User: What chemical problem does this site pose? The target is an alanine racemase N-terminal domain-containing protein from Bacillus, possibly just one domain.

Target: MTAIQAGADYLAVAFLDEAIKLRGNGITAPILILGYTPVRSIREAILQNITLTVFDHEVLDEIITQSAQLKRLVAIHLKLDIGMSRIGVPSAAQTLTLVKKIIAVPFVYLEGIFTHFSSTDSKDKAFTFDQFNKFQEIIGRIEMKEFIYL

Starting minibinder: SNQFIPYQKDPGNPPYISKAAFDAEPGRKYQVELEVKKLSDDSSEVTASFYYLDKKDGKLKFIKKKKFKFSASLSPEEILGSFYFLYRFKRRR

Predicted structure:
């Protein structure tokens, strides 16, 4: 409840079980799962009105299948790996391939895209110059493909 | 709009995504700086400072800073690893 009282737009959790606990406590605000949701759990996540993270075709295909069966619009975020992170879509080309699949279906929409902040600087001070700009470049390419949406 | 979010797995803090830090312009280059300051055994503060590169003089120009508080006994490296860049697209009707 604290995040809603502080004016936050979204709540974010690592995994589905945390999101279900929030829903069970009466939280109706948008909840994003930042981590992996196993294929077997995707239907329940959709029924709980949870925003899901995607970084491969296996999870996306299940979201497409379940959202279509349920006729429920599902918000998703793409997670990119633009640094030393080991989880996420590893290239702009693979990101755009996933985007093309998302915009071709009726019950899944790409709400956002995110990447982990990473740096090799000191342990109490860190910089990122190239990572943020690489992130922005991929976003620009997605938005240049907007005509594919329409 | 671009967002810079503090997410941490901290029993003392609920997870949330804050409002956008700033809107980035196409073709402009930026630098983000994070600095961790320990306030107590169970509390730390992260200052995120945002700059753009001015092509005319090659110098970084200050945009803004934002502060985030954490109520956990995490190392500076763990705290810095709790941040994400997030961009939200406009929703289709």
């Amino acid at each position: 409840m604290t995040a809603i009282q502080a004016g936050a737009d979204y709540l974010a959790v690592a995994f589905l079980d945390e999101a279900i606990k929030l829903r069970g406590n009466g939280i109706t605000a948008p909840i994003l799962i930042l981590g992996y949701t196993p294929v077997r759990s995707i239907r329940e996540a959709i029924l709980q009105n949870i925003t899901l993270t995607v970084f491969d075709h296996e999870v996306l295909d299940e979201i497409i299948t379940q959202s279509a069966q349920l006729k429920r619009l599902v918000a998703i975020h793409l997670k990119l790996d633009i640094g030393m992170s080991r989880i996420g879509v590893p290239s702009a080309a693979q990101t755009l391939t996933l985007v093309k699949k998302i915009i071709a279906v009726p019950f899944v929409y790409l709400e956002g895209i995110f990447t982990h902040f990473s740096s090799t600087d000191s342990k109490d001070k860190a910089f990122t110059f190239d990572q943020f700009n690489k992130f922005q470049e991929i976003i620009g390419r997605i938005e240049m493909k907007e005509f594919i949406y329409l | 709009s671009n967002q810079f979010i503090p997410y941490q797995k901290d029993p003392g803090n609920p997870p949330y995504i804050s409002k956008a830090a700033f809107d980035a312009e196409p073709g402009r280059k930026y630098q983000v700086e994070l600095e961790v300051k320990k306030l107590s055994d169970d509390s730390s503060e992260v200052t995120a400072s945002f700059y753009y590169l001015d092509k005319k003089d090659g110098k970084l120009k200050f945009i803004k800073k934002k502060k985030f508080k954490f109520s956990a006994s995490l190392s500076p490296e763990e705290i810095l690893g709790s941040f994400y860049f997030l961009y939200r697209f406009k929703r289709r009707r």

Expert: The site combines strand backbone that needs hydrogen-bond partners with greasy side chains that need cover, including the target's Phe117, Phe132 and Phe135. A binder must satisfy both at once. All structures and binding effects here are computed, not observed.

User: With the starting design as the reference, what about mutating the binder's phenylalanine 83 to tryptophan and phenylalanine 89 to lysine?

Expert: Predicted binding is greatly reduced. Originally, Phe83 pairs backbones with target Phe117, and Phe89 nestles among target Leu110, Ile113 and Ile142. Charge probably suits that patch poorly, but the variant has no reliable placement, and either mutation could be responsible.

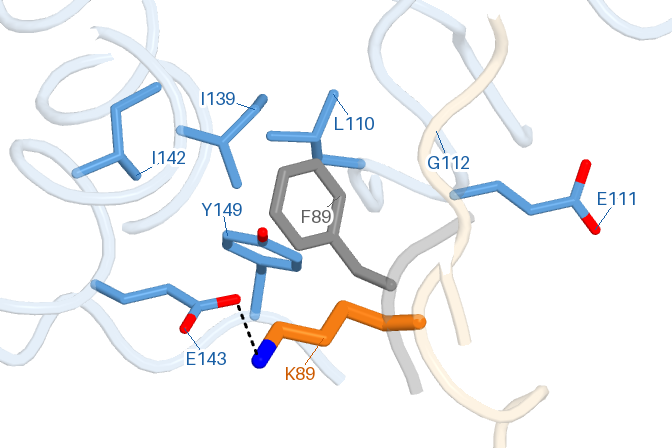
Phenylalanine 89 to lysine near target Leu110 and Ile142, with the old side chain gray, the new orange and target residues blue. Throughout, dashed lines are the polar contacts of just the one model drawn; the discussion ignores those that don't recur across predictions.

User: Leucine 34 to glutamate, with arginine 91 to glycine?

Expert: This variant scores below the reference. Binder position 34 loses its packing on target Phe117 and backbone bond to Ala126, while position 91 leaves target Tyr109. Neighboring backbone bonds also disappear, suggesting that the binder's strand loosens.

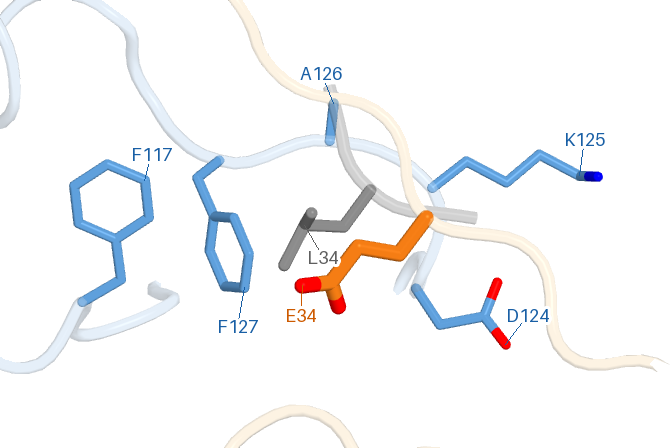
Leucine 34 to glutamate, with target Phe117 and Ala126.

User: Tyrosine 7 to phenylalanine, with lysine 9 to glutamine?

Expert: The pair is predicted to improve binding and becomes the reference. Binder residue 7 gives up a hydrogen bond to target Ala14 but packs on Ala12 and Leu34, nonpolar partners for a nonpolar ring. Residue 9 makes no lasting contact in either form. The binder also shifts, bringing its Phe4 onto target Phe132 and Phe135, so the gain may be indirect.

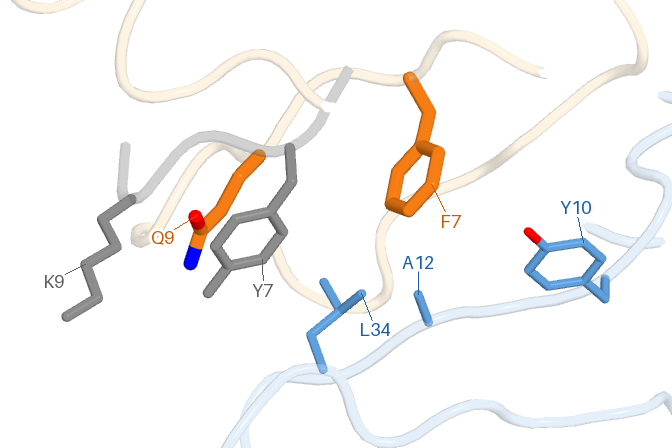
Tyrosine 7 to phenylalanine and lysine 9 to glutamine near target Ala12 and Leu34, with the old binder overlaid on the new pose.

User: Leucine 34 to tyrosine, with phenylalanine 89 to tyrosine?

Expert: Together they are predicted to weaken binding sharply. Binder Tyr34 packs on target Phe117 and Thr128, where leucine only grazed the surface. Binder Tyr89, however, loses target Ile142 and Tyr149. Its hydroxyl may fit that greasy patch badly, though the mutations' effects cannot be separated.

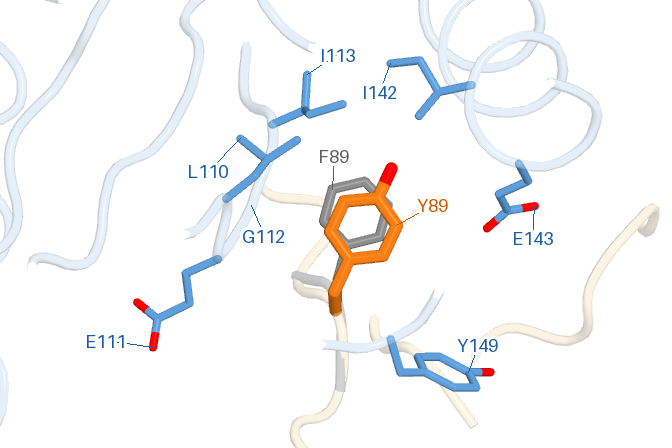
Phenylalanine 89 to tyrosine, with target Leu110, Ile113, Ile142 and Tyr149.

User: Proline 15 to glycine?

Expert: Predicted binding is improved, and this mutation carries forward. The binder loop trades packing on target Leu22 for a backbone hydrogen bond with Ala12. Glycine has the amide hydrogen that proline lacks, plus more flexibility, and either could help the backbones pair.

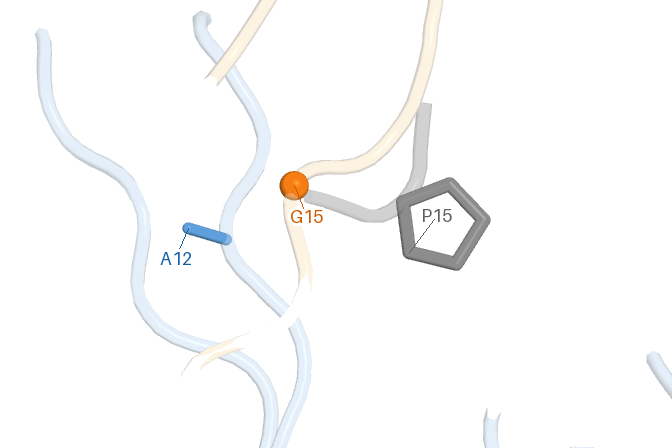
Proline 15 to glycine beside target Ala12, with the old binder overlaid on the new pose.

User: Valine 32 to isoleucine?

Expert: It is predicted to be very harmful. This binder strand residue keeps target Phe132 and gains a backbone bond to Thr128, but loses Phe117. Hydrogen bonds to target Gln136 and Glu143 also change or vanish, so the extra carbon may disturb the wider fit.

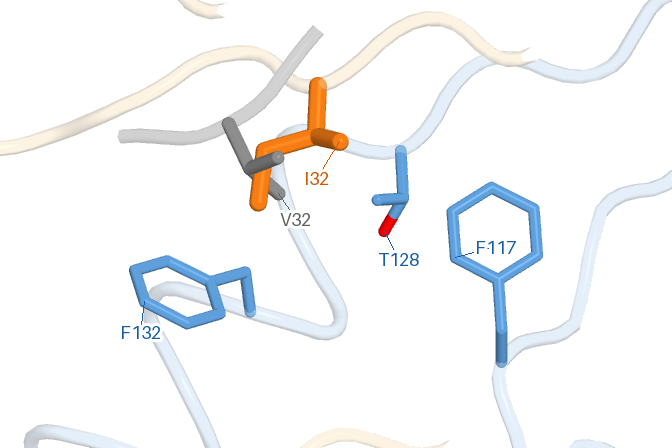
Valine 32 to isoleucine, with target Phe117, Thr128 and Phe132.

User: Glutamine 8 to lysine?

Expert: The variant scores far below the reference. Neither residue touches the target steadily. Hydrogen bonds to target Asn133, Gln136 and Glu143 are lost elsewhere, but local contacts do not explain why.

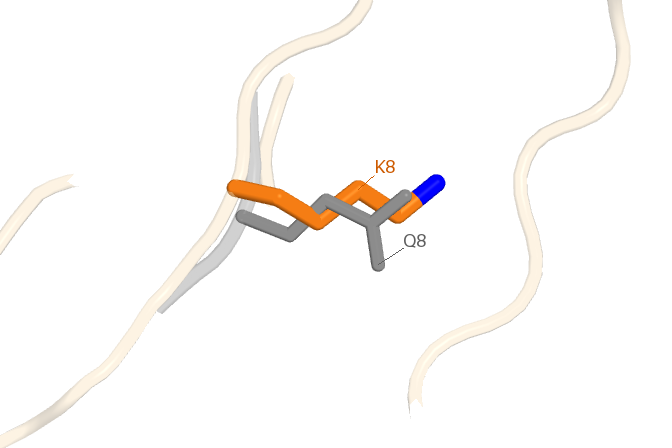
Glutamine 8 to lysine, with no target residue near enough to draw.

User: Valine 32 to proline, with tyrosine 87 to histidine?

Expert: These are predicted to impair binding. Binder Pro32 exchanges target Phe117 for Thr128, and proline generally suits strands poorly. Binder His87 retains tyrosine's hydrogen bonds to target Ile113 and Glu143 and its packing on Phe135 and Ile139, so position 32 is the likelier, though unproven, cause.

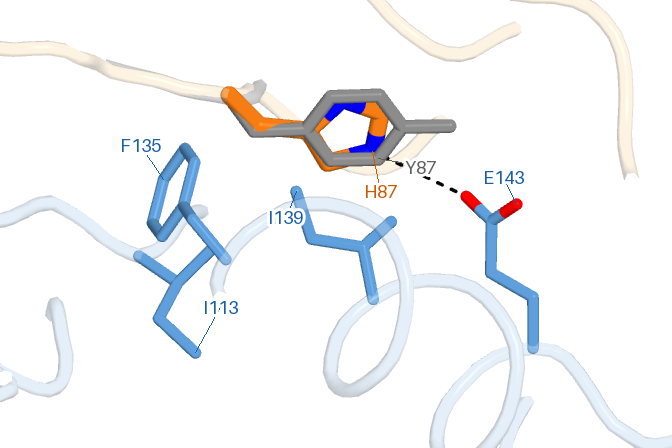
Tyrosine 87 to histidine, with target Ile113, Phe135, Ile139 and Glu143.

User: Valine 32 to tyrosine, with arginine 93 to tryptophan?

Expert: Predicted binding is reduced. Binder Trp93 reaches target Ile103, Ile142 and Phe147, whereas arginine had no steady partner. But binder Tyr32, like isoleucine and proline, loses target Phe117, suggesting that valine's compact shape fits best.

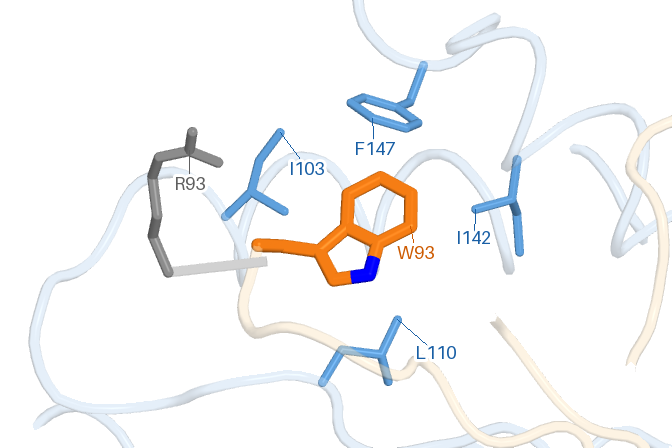
Arginine 93 to tryptophan near target Ile103, Ile142 and Phe147, with the old binder overlaid on the new pose.

User: Tyrosine 16 to aspartate, with leucine 60 to arginine?

Expert: This variant is predicted to strengthen binding and becomes the reference. Binder residue 16 keeps target Ala8 but releases Ala3 and Leu11, while residue 60 now only brushes target Phe129. Binder Ser18 gains a hydrogen bond to target Tyr10's backbone, and binder Glu33 packs on Phe129. Those adjustments may outweigh the lost packing, but neither mutation can be credited alone.

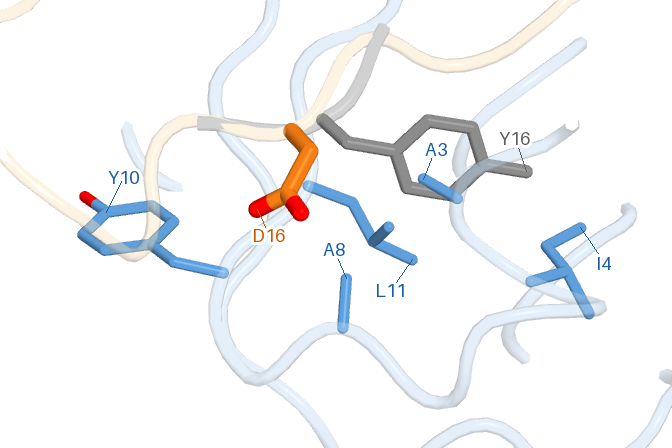
Tyrosine 16 to aspartate, with target Ala3, Ala8 and Leu11.

User: Asparagine 13 to tyrosine, with glycine 15 to leucine?

Expert: The combination scores below the reference. Binder Tyr13 adds packing on target Val13, Ala14 and Leu34, and binder Leu15 keeps the backbone bond to Ala12. However, binder Gln9 and Pro14 lose contacts in the same area, so the added bulk may displace its neighbors.

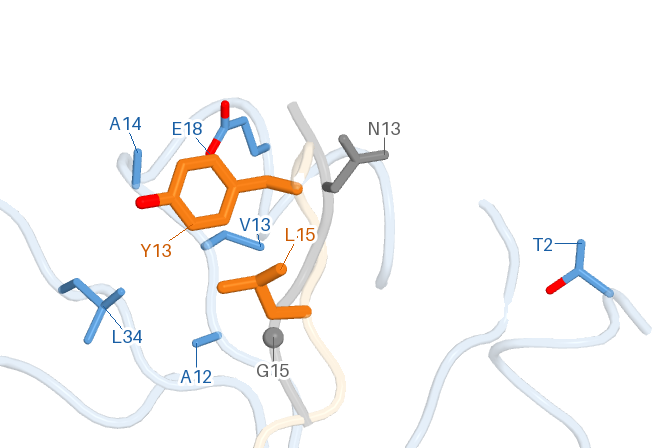
Asparagine 13 to tyrosine and glycine 15 to leucine, with target Ala12, Val13, Ala14 and Leu34.

User: Glycine 15 to glutamine, with phenylalanine 85 to tryptophan?

Expert: Predicted binding is much reduced. Both binder positions retain their backbone bonds, and Trp85 adds packing on target Thr115 and Phe135 to that on Phe117 and Phe132. The larger ring may crowd this cluster, or the loop may need glycine's flexibility.

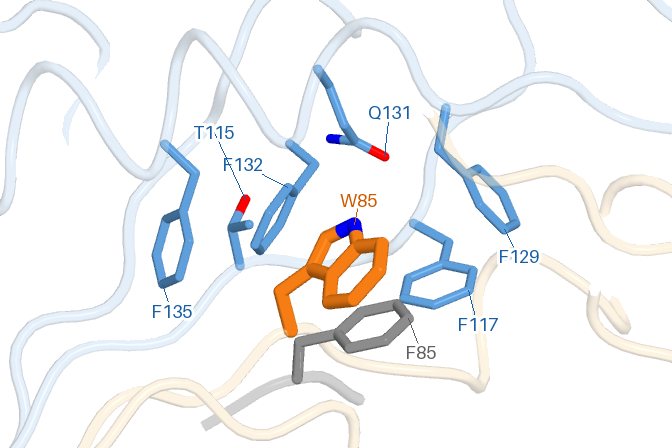
Phenylalanine 85 to tryptophan, with target Thr115, Phe117, Phe132 and Phe135.

User: Aspartate 16 to glutamate, with arginine 91 to alanine?

Expert: Predicted binding is essentially unchanged, so the reference stays. Binder Glu16 keeps the charge but only skims target Ala8, and binder Ala91 lets go of target Tyr109. Neither original contact seems critical.

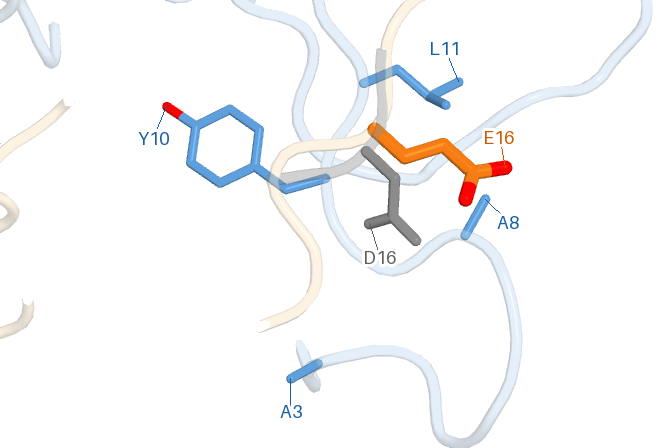
Aspartate 16 to glutamate, with target Ala8, Tyr10 and Leu11.

User: Isoleucine 17 to leucine?

Expert: It is predicted to be harmless, but brings no clear gain and is not kept. The binder residue preserves its backbone bond and packing with target Tyr10, swapping Leu32 for Ala12. Either aliphatic shape apparently serves.

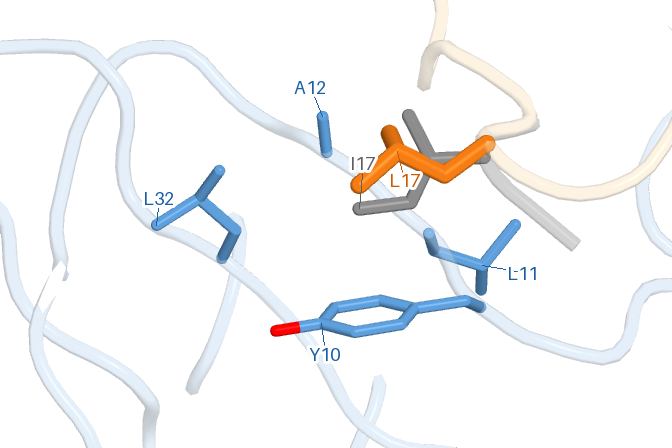
Isoleucine 17 to leucine, with target Tyr10, Ala12 and Leu32.

User: Proline 14 to leucine, with arginine 28 to glutamine?

Expert: The pair is predicted to weaken binding. Binder Pro14 rests on target Val13, whereas leucine makes only glancing contacts. Binder residue 28 hardly reaches target Gln136 either way. Proline may help shape the loop, though its effect is not isolated.

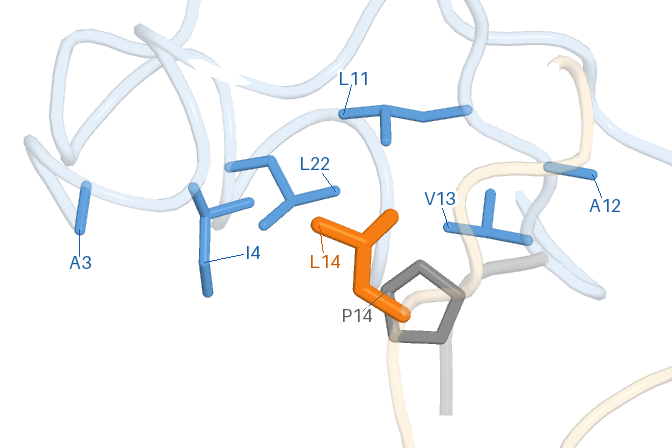
Proline 14 to leucine, with target Leu11, Ala12 and Val13.

User: Which design is best overall?

Expert: The current reference, which carries Phe7, Gln9, Gly15, Asp16 and Arg60. Its predicted binding is far better than the starting design's, with a confidently modelled interface.

Final sequence: SNQFIPFQQDPGNPGDISKAAFDAEPGRKYQVELEVKKLSDDSSEVTASFYYLDKKDGKRKFIKKKKFKFSASLSPEEILGSFYFLYRFKRRR

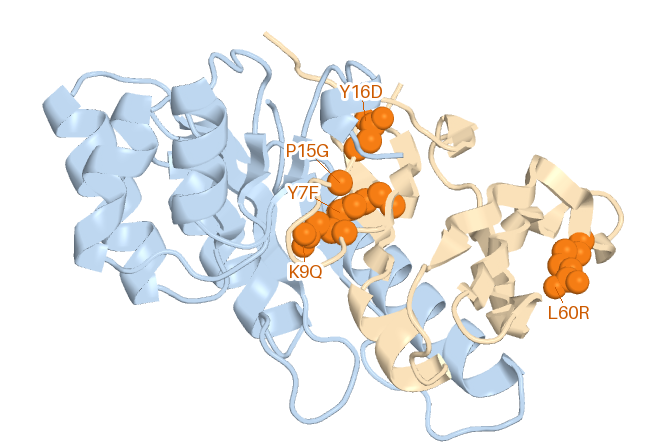
The final complex, with the target pale blue, the binder pale orange and side chains differing from the start as orange spheres.

User: So what does this target want from a binder?

Expert: The predictions favor backbone pairing in two places: binder Phe85, Tyr87 and Phe89 with target Thr115, Ile113 and Glu111, and binder Gly15 and Ile17 with target Ala12 and Tyr10.

They also favor closely fitted nonpolar side chains. Binder Phe4, Val32 and Phe85 cover target Phe132, binder Leu34 meets target Phe117, and binder Phe7 rests on target Leu34. Binder Phe89 occupies the Leu110 and Ile142 patch, while Tyr87 combines ring packing with a hydrogen bond to target Glu143. Binder position 15 does best with glycine, 16 accepts either acidic residue, and 17 takes isoleucine or leucine.

The clearest things to avoid in the binder are isoleucine at 32 and lysine at 8. Paired mutations also caution against other replacements at 32, polar groups at 34 or 89, and more bulk at 15 or 85. Extra contacts alone do not ensure better predicted binding.